Scientist: The target is a flavodoxin-like domain-containing protein from an Acidobacteriota bacterium.

Its sequence is: MAAHILQVAYYDTLQEIRAKMLEAAGYQVTSVLGNDNAMGLNGAVIATADLVVVGFSTPHSVRAAMVHWFKAHYPKIPVVALQFYGWEKFAEADVATLSEDPTIWLAEIASILKS

The starting minibinder, 94 residues long, is: SKKYRLRVKVHELRNITNSLIYIIETKELNKDQRKRLEKAKKILKKFKKFFEKNRGKPIPEEVLDKIEKTLKKILKKLRKVEKEVEKEEKEKEQ

Predicted structure:
């Protein structure tokens, strides 16, 4: 059974391509655009996610708030924050990783999902 | 500012093009499609090295503009390869 990834994106073109890439890597993907839509998802749907990816195309405070919300409400689901700059801090994320090379951050996701 | 927005756009385009390359590489490619993909990869590798060398340094707006325009051209070429491969894959499923 394919692992289920929930992606929160902030730019529709990047959301589309990232979803296709994750599907090509073998994952089932639920995609939402923006924090309000993520928080508005059916809780039963969120609870089936094996991992959350938070995209980078929005100010840091918005991304940090999204990470916080997921960890507060679904603390057992790992959260990966994609970084625009390597110095960006995401204290509550399970992993913060640079977004520019998908092979690197896909490897991070695979590592987390190896339980 | 225009420089900041351009920097964000370049980063988004690099992300999109690298991800599209990953998608295309999961597919069976003919010789021409492979050659076109490898050309795109070479250019993206040069940009990767450029940004690594210039990490933490200001980059002139005209340089970012040239990179953005090149990335848009690469994206268009990669989308054409993707469409070809998807069409071929669907025909095989018939």
């Amino acid at each position: 059974m394919a692992a289920h990834i929930l992606q929160v994106a902030y730019y529709d073109t990047l959301q589309e391509i990232r979803a296709k890439m994750l599907e090509a890597a073998g994952y089932q993907v639920t995609s939402v655009l923006g924090n309000d839509n993520a928080m508005g998802l059916n809780g039963a749907v969120i609870a089936t996610a094996d991992l959350v990816v938070v995209g980078f195309s929005t100010p840091h405070s918005v991304r940090a708030a999204m990470v916080h919300w997921f960890k507060a409400h679904y603390p057992k689901i790992p959260v990966v924050a994609l970084q625009f700059y390597g110095w960006e801090k995401f204290a509550e994320a399970d992993v913060a990783t640079l977004s520019e090379d998908p092979t690197i951050w896909l490897a991070e996701i695979a590592s987390i999902l190896k339980s | 500012s225009k420089k900041y927005r351009l920097r964000v756009k370049v980063h988004e385009l690099r992300n999109i093009t690298n991800s599209l390359i990953y998608i295309i590489e999961t597919k069976e490619l003919n010789k021409d499609q492979r050659k076109r993909l490898e050309k795109a990869k070479k250019i993206l590798k040069k940009f990767k090295k450029f940004f690594e060398k210039n990490r933490g340094k200001p980059i002139p707006e005209e340089v970012l503009d040239k990179i953005e325009k090149t990335l848009k051209k690469i994206l268009k070429k990669l989308r054409k390869v993707e469409k070809e491969v998807e069409k071929e894959e669907k025909e095989k499923e018939q």

Where does it sit?

Colleague: Its first helix lies across target helices bearing Leu14, Ile17, Lys20 and Met21, and loops bearing Tyr11, Phe56, Phe84 and Glu100. The structures here are computed, and each verdict on binding comes from assessing their interfaces, without measurement.

Scientist: Each round modifies the running best. We begin with tyrosine in place of Arg14, which pairs with target Glu100, and valine in place of Asn15, which touches target Leu14, Phe56 and the Ser99 backbone. Is predicted binding enhanced?

Colleague: No, diminished. Both new side chains touch Glu100, but the salt bridge and backbone hydrogen bond disappear, suggesting that nonpolar contact is a poor substitute.

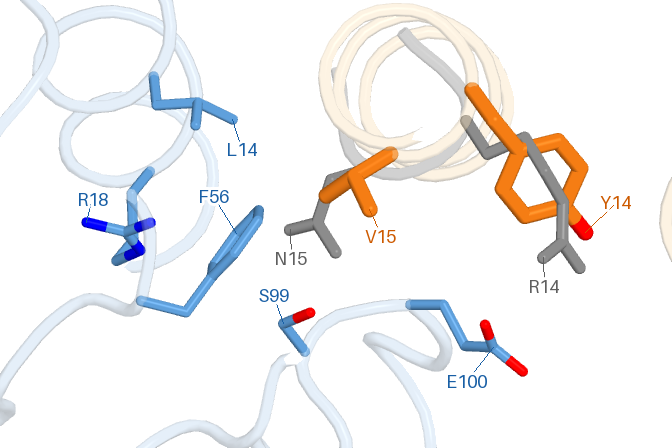
Valine in place of Asn15 and tyrosine in place of Arg14 near target Phe56, Ser99 and Glu100, with old side chains gray, new ones orange and target residues blue. Dashes in these pictures mark polar contacts in a single prediction; some don't hold up in repeat predictions, and the text doesn't count them.

Scientist: Can leucine in place of Arg14, with serine in place of Tyr22, be regarded as beneficial? That tyrosine lies against target Met21, Ala24, Ala25 and Leu106.

Colleague: No, they are predicted to be highly detrimental. The binder shifts, its Leu14 finds no steady partner, and its Ser22 reaches only target Pro102. Serine probably leaves the hydrophobic patch uncovered, though the lost charge may matter too.

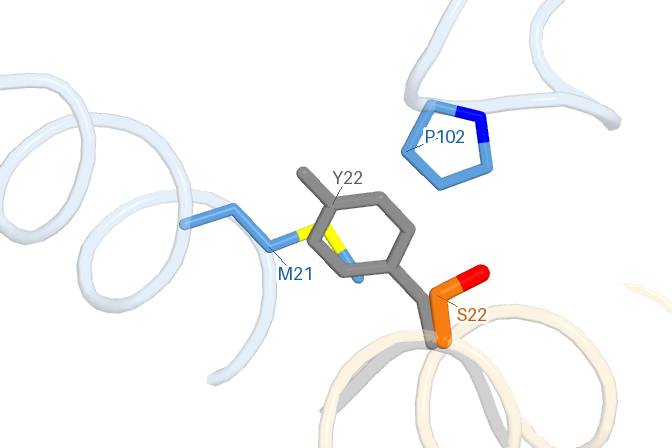
Serine in place of Tyr22 near target Met21 and Pro102, with the old binder superimposed on the new pose.

Scientist: Would you expect help from aspartate in place of Asn15, beside target Ser99, plus glutamine in place of Lys27 and alanine in place of Lys83, neither lysine having a steady partner?

Colleague: No, they should hinder engagement. Asp15 pairs with target Arg18 and hydrogen-bonds to Ser99, but binder Arg79 loses target Glu16. The contacts leave the cause unclear.

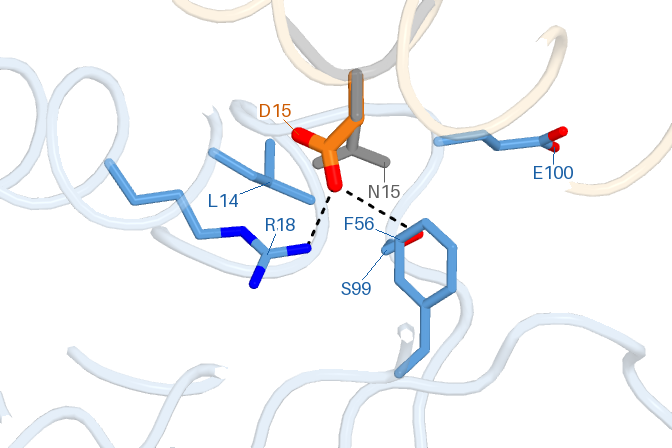
Aspartate in place of Asn15 near target Arg18, Phe56 and Ser99.

Scientist: Is binding enhanced by tyrosine in place of Asn18, which meets target Pro102 and the Glu100 backbone, and glutamate in place of Ile23, which touches target Lys20 and Met21?

Colleague: No, predicted binding is greatly diminished. Tyr18 touches Glu100 without the hydrogen bond, and Glu23 has no steady contact. A carboxylate probably suits the methionine surface poorly.

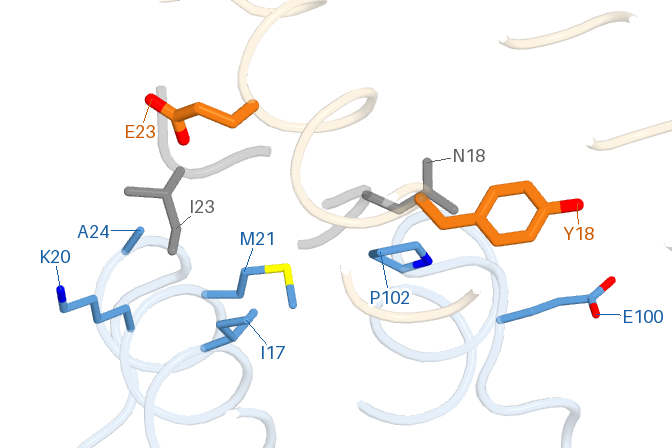
Tyrosine in place of Asn18 and glutamate in place of Ile23 near target Lys20, Met21 and Glu100.

Scientist: Glu12 hydrogen-bonds to target Ser57, Arg14 pairs with target Glu100, and Ile16 covers target Thr13, Leu14 and Ile17. Is arginine in place of Glu12, with glutamate in place of Arg14 and valine in place of Ile16, beneficial?

Colleague: No, it is modelled as detrimental. Arg12 bonds to the Ser57 backbone and Val16 keeps its neighbours, but Glu14 loses Glu100, plausibly through repulsion.

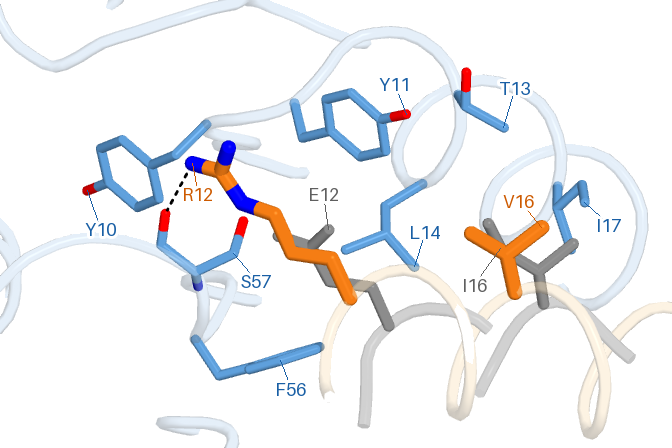
Arginine in place of Glu12 and valine in place of Ile16 near target Tyr11, Ile17 and Ser57.

Scientist: Now aspartate in place of Glu12, which also lies against target Tyr11 and Phe56; phenylalanine in place of Leu20, which grazes target Ile17; and glutamine in place of Glu82, partner of target Lys20. Would you expect help?

Colleague: No, they should hinder engagement severely. Phe20 contacts Ile17, but Asp12 keeps only Ser57, and Gln82 loses Lys20. The shorter reach and missing charge could each contribute.

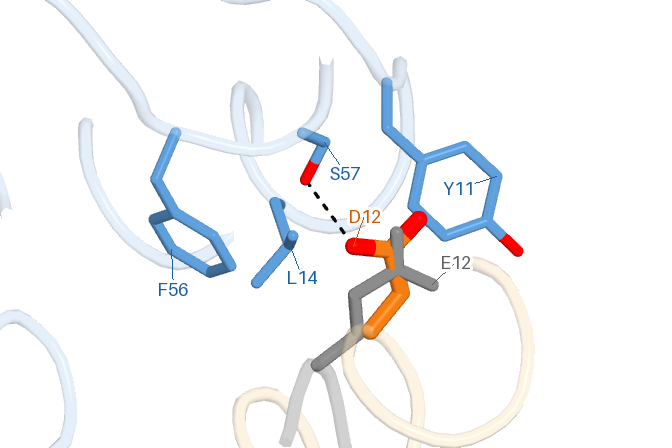
Aspartate in place of Glu12 near target Tyr11, Phe56 and Ser57.

Scientist: Is binding enhanced by phenylalanine in place of Asn15, isoleucine in place of Arg79 and aspartate in place of Glu82? The originals bond to target Ser99, Glu16 and Lys20, respectively.

Colleague: No, the prediction is sharply diminished. Asp82 retains Lys20 and Phe15 reaches target Trp105, but Ile79 loses contact. The forfeited polar bonds at 15 and 79 may outweigh the added bulk.

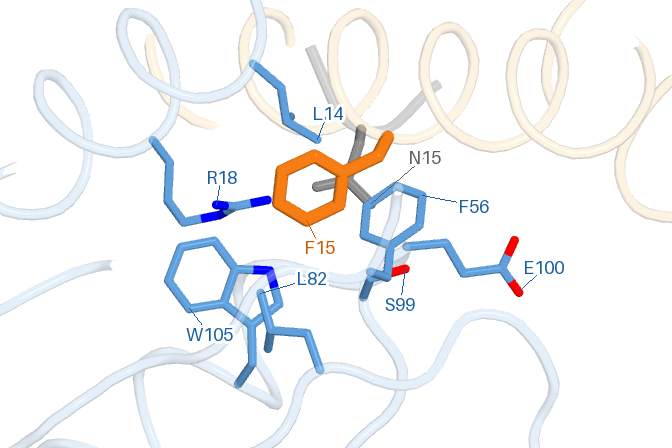
Phenylalanine in place of Asn15 near target Phe56, Ser99 and Trp105.

Scientist: His11 touches target Phe56, Phe84 and Glu100 and hydrogen-bonds to Ser99. Is alanine in place of His11 beneficial, alongside aspartate in place of Asn15 and glutamine in place of Lys27 again?

Colleague: Yes, the set is predicted to be beneficial and becomes the running best. Ala11 keeps the phenylalanines, Asp15 engages Arg18 and Ser99, and binder Tyr4 reaches Phe84. Alanine may let the helix settle better, but this set also differs from the earlier aspartate variant by retaining Lys83.

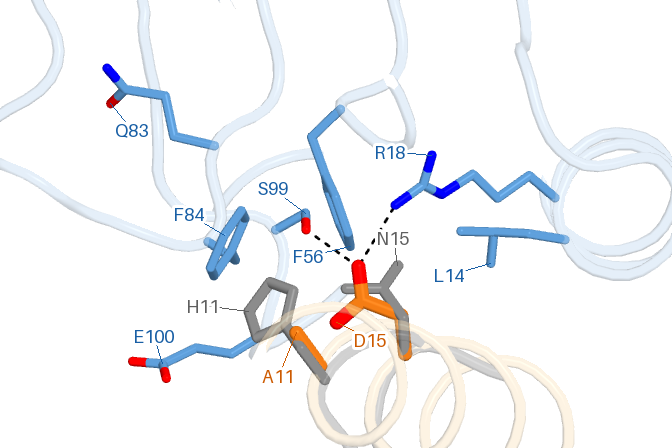
Aspartate in place of Asn15 and alanine in place of His11 near target Arg18, Phe56, Phe84 and Ser99.

Scientist: Would you expect help from alanine in place of Glu12, lysine in place of Arg79 and aspartate in place of Glu86? Glu12 holds target Ser57, Arg79 now skims target Thr13 and Ile17, and Glu86 pairs with target Lys20.

Colleague: No, they should hinder engagement badly. Ala12 keeps only target Tyr11, the others lack steady partners, and binder Asp15 loses Arg18. The shortened side chains probably cannot span the gap.

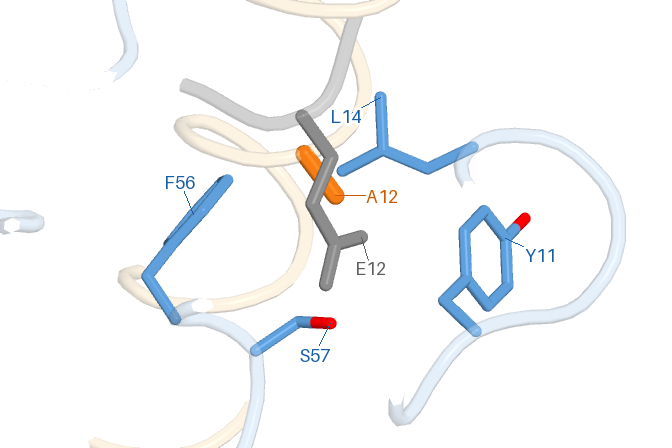
Alanine in place of Glu12 near target Tyr11, Phe56 and Ser57.

Scientist: Is binding enhanced by glutamate in place of Lys31 and asparagine in place of Asp65? Neither original steadily contacts the target.

Colleague: No, predicted binding is essentially unaltered, and the running best stands. The replacements also stay clear, which likely explains it.

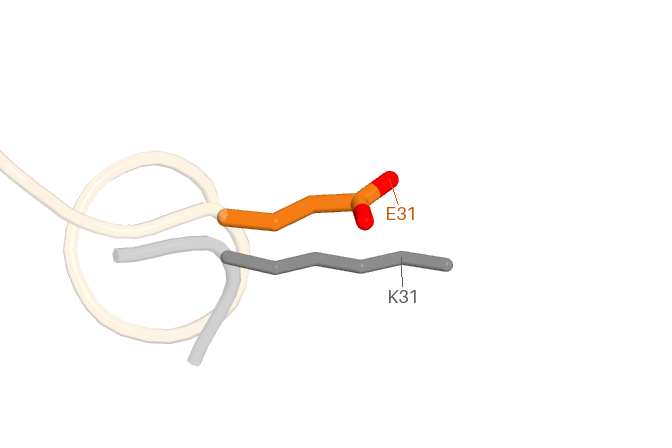
Glutamate in place of Lys31, with no target residue close enough to show.

Scientist: Is glutamate in place of Arg7, which hydrogen-bonds to target Tyr85, beneficial together with leucine in place of Phe51, which has no lasting target contact?

Colleague: Yes, they are modelled as beneficial, and both carry forward. Glu7 only brushes target Phe84 and Leu51 stays clear, while binder Tyr4 gains a hydrogen bond to target Arg63. Binder Arg14 still touches Glu100, without its salt bridge. The benefit may be indirect, and neither mutation can be credited alone.

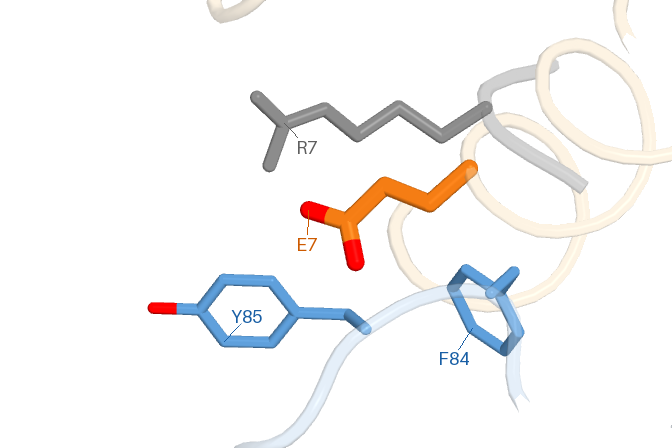
Glutamate in place of Arg7 near target Phe84 and Tyr85.

Scientist: Would you expect help from lysine in place of Gln27, which skims target Lys20 and Ala24, and serine in place of Glu38, which lacks a target partner?

Colleague: No, they should hinder engagement. Neither makes steady contact, and binder Tyr4 loses Arg63. Repulsion from Lys20 is possible but unestablished.

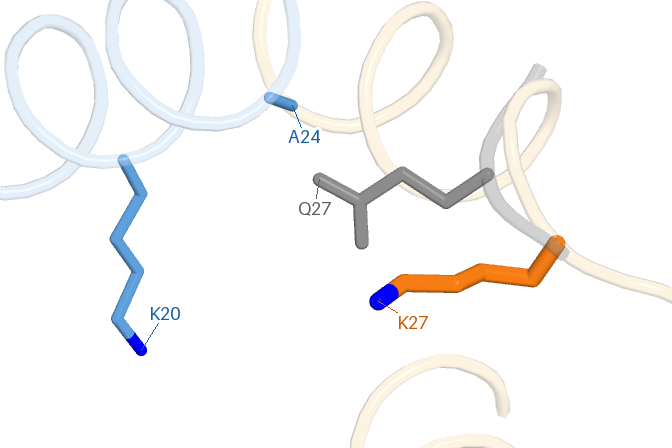
Lysine in place of Gln27 near target Lys20 and Ala24.

Scientist: Is binding enhanced by leucine in place of Phe47, which is off the interface, and leucine in place of Glu82, paired with target Lys20?

Colleague: No, predicted binding falls steeply. Leu47 stays clear, Leu82 hardly reaches Lys20, and binder Tyr4 loses Arg63 and Phe84. Either mutation might be responsible.

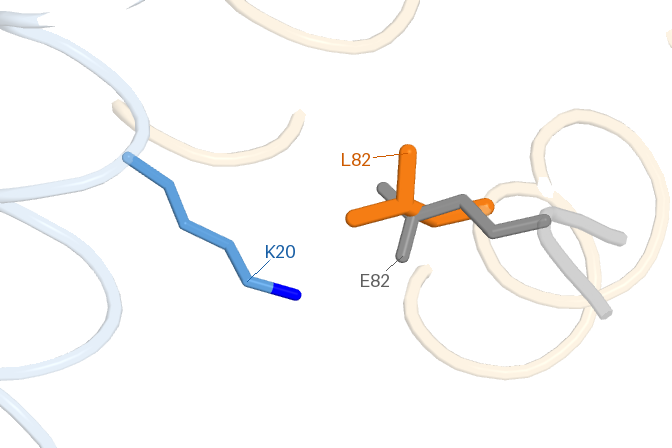
Leucine in place of Glu82 near target Lys20, with the old binder superimposed on the new pose.

Scientist: Are those same leucines beneficial with serine in place of Ala40, also off the interface?

Colleague: No, they are again predicted to be highly detrimental. None holds a target contact, and Tyr4 loses the same partners, so serine apparently offers no rescue.

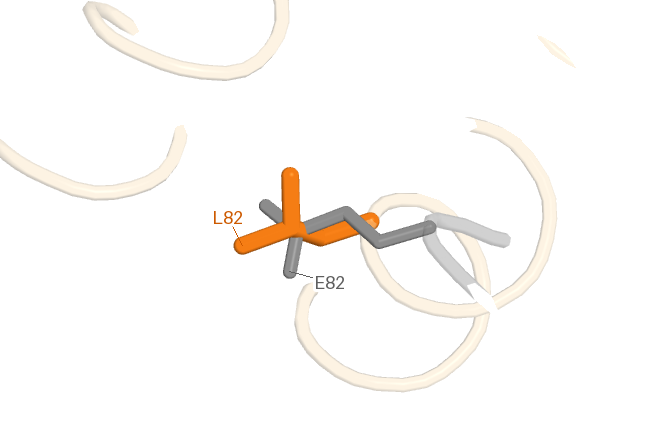
Leucine in place of Glu82, with the old binder superimposed on the new pose and no target residue close enough to show.

Scientist: Would you expect help from serine in place of Ala40 and leucine in place of Glu82, this time with leucine in place of Asn54, another noncontacting residue?

Colleague: No, modelled engagement seems unaffected, so the running best stays. Leu82 rests against target Lys20, making that salt bridge look dispensable. The preceding losses therefore point to replacing Phe47, which may support the binder's fold.

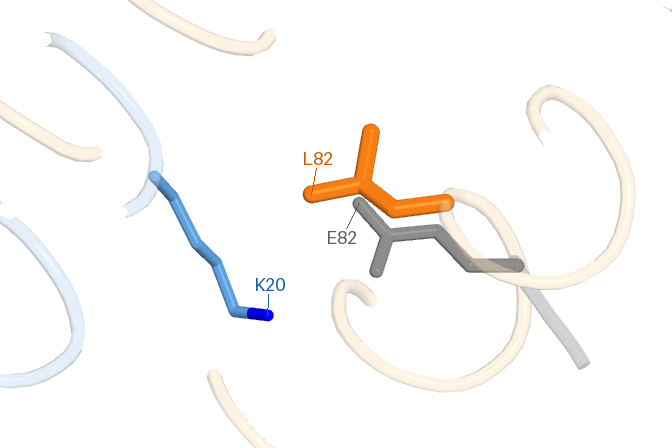
Leucine in place of Glu82 near target Lys20.

Scientist: Tyr4 hydrogen-bonds to target Arg63 and Glu88 and touches Phe84, while Ala11 meets target Phe56 and Phe84. Is binding enhanced by valine in place of Tyr4 and tyrosine in place of Ala11?

Colleague: No, the prediction is greatly diminished. Val4 loses contact and binder Tyr11 keeps only Phe84. Valine lacks the reach and hydroxyl, and the new ring may crowd its site.

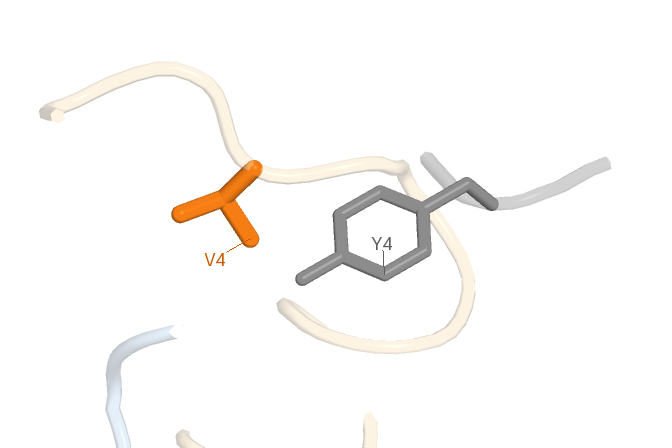
Valine in place of Tyr4, with the old binder superimposed on the new pose and no target residue close enough to show.

Scientist: Consider glutamate in place of Asp15, leucine in place of Ile16 and glutamine in place of Arg79, whose target partners include Arg18 and Phe56, Tyr11, and Glu16, respectively. Is that beneficial?

Colleague: No, it is computed to be detrimental. Glu15 keeps Arg18 and bonds to target Trp105 but leaves Phe56. Leu16 loses Tyr11, and Gln79 loses Glu16. Side-chain shape seems to matter alongside charge.

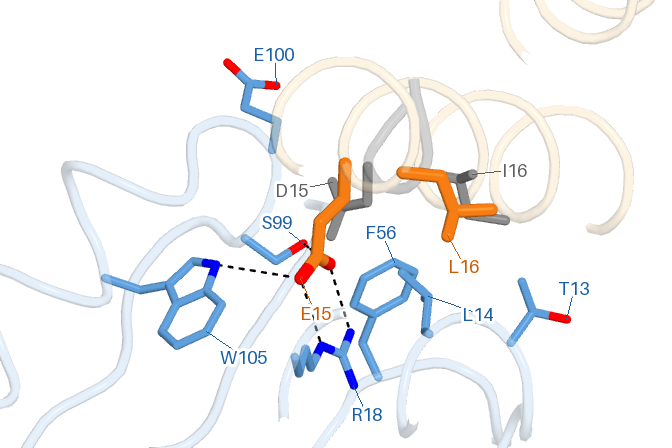
Glutamate in place of Asp15 and leucine in place of Ile16 near target Leu14, Arg18, Phe56 and Trp105.

Scientist: Would you expect help from phenylalanine in place of Lys9, which grazes target Tyr11, and methionine in place of Glu68, which hydrogen-bonds to it?

Colleague: No, predicted engagement seems unaffected. Phe9 has no steady partner, while Met68 lies against the ring, perhaps compensating for the hydrogen bond.

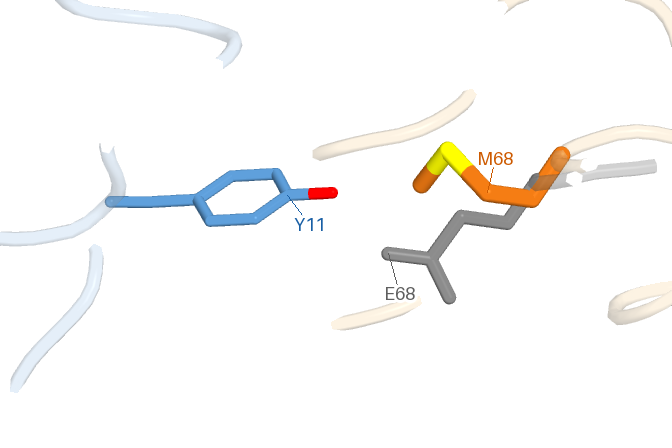
Methionine in place of Glu68 near target Tyr11.

Scientist: Which design is best overall?

Colleague: The one carrying Glu7, Ala11, Asp15, Gln27 and Leu51. Its interface is confidently modelled, and its predicted binding is far better than the start's.

Its sequence is: SKKYRLEVKVAELRDITNSLIYIIETQELNKDQRKRLEKAKKILKKFKKFLEKNRGKPIPEEVLDKIEKTLKKILKKLRKVEKEVEKEEKEKEQ

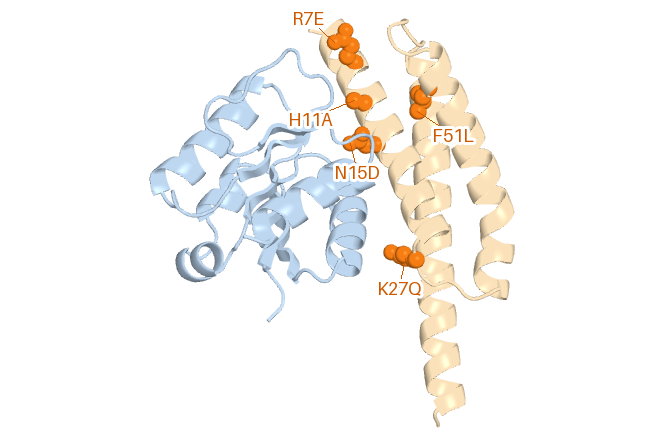
The final complex, with the target pale blue, the binder pale orange and side chains that differ from the start as orange spheres.

Scientist: What does this target want from a binder?

Colleague: The predictions favor a first helix with Tyr4 reaching target Arg63, Glu88 and Phe84, a small residue at 11 beside target Phe56, Glu12 at target Ser57, and, together with that small residue, Asp15 at target Arg18 and Ser99. Binder Ile16, Tyr22 and Ile23 cover the hydrophobic surface around target Leu14, Ile17 and Met21, while binder Arg14 and Asn18 meet target Glu100, and binder Arg79 pairs with target Glu16.

Since the mutations come in groups, individual preferences are inferences. They argue against shortening binder positions 4, 12 or 22, putting bulky rings at 11, 15 or 18, placing acids at 14 or 23, or replacing Phe47, even though it makes no steady target contact.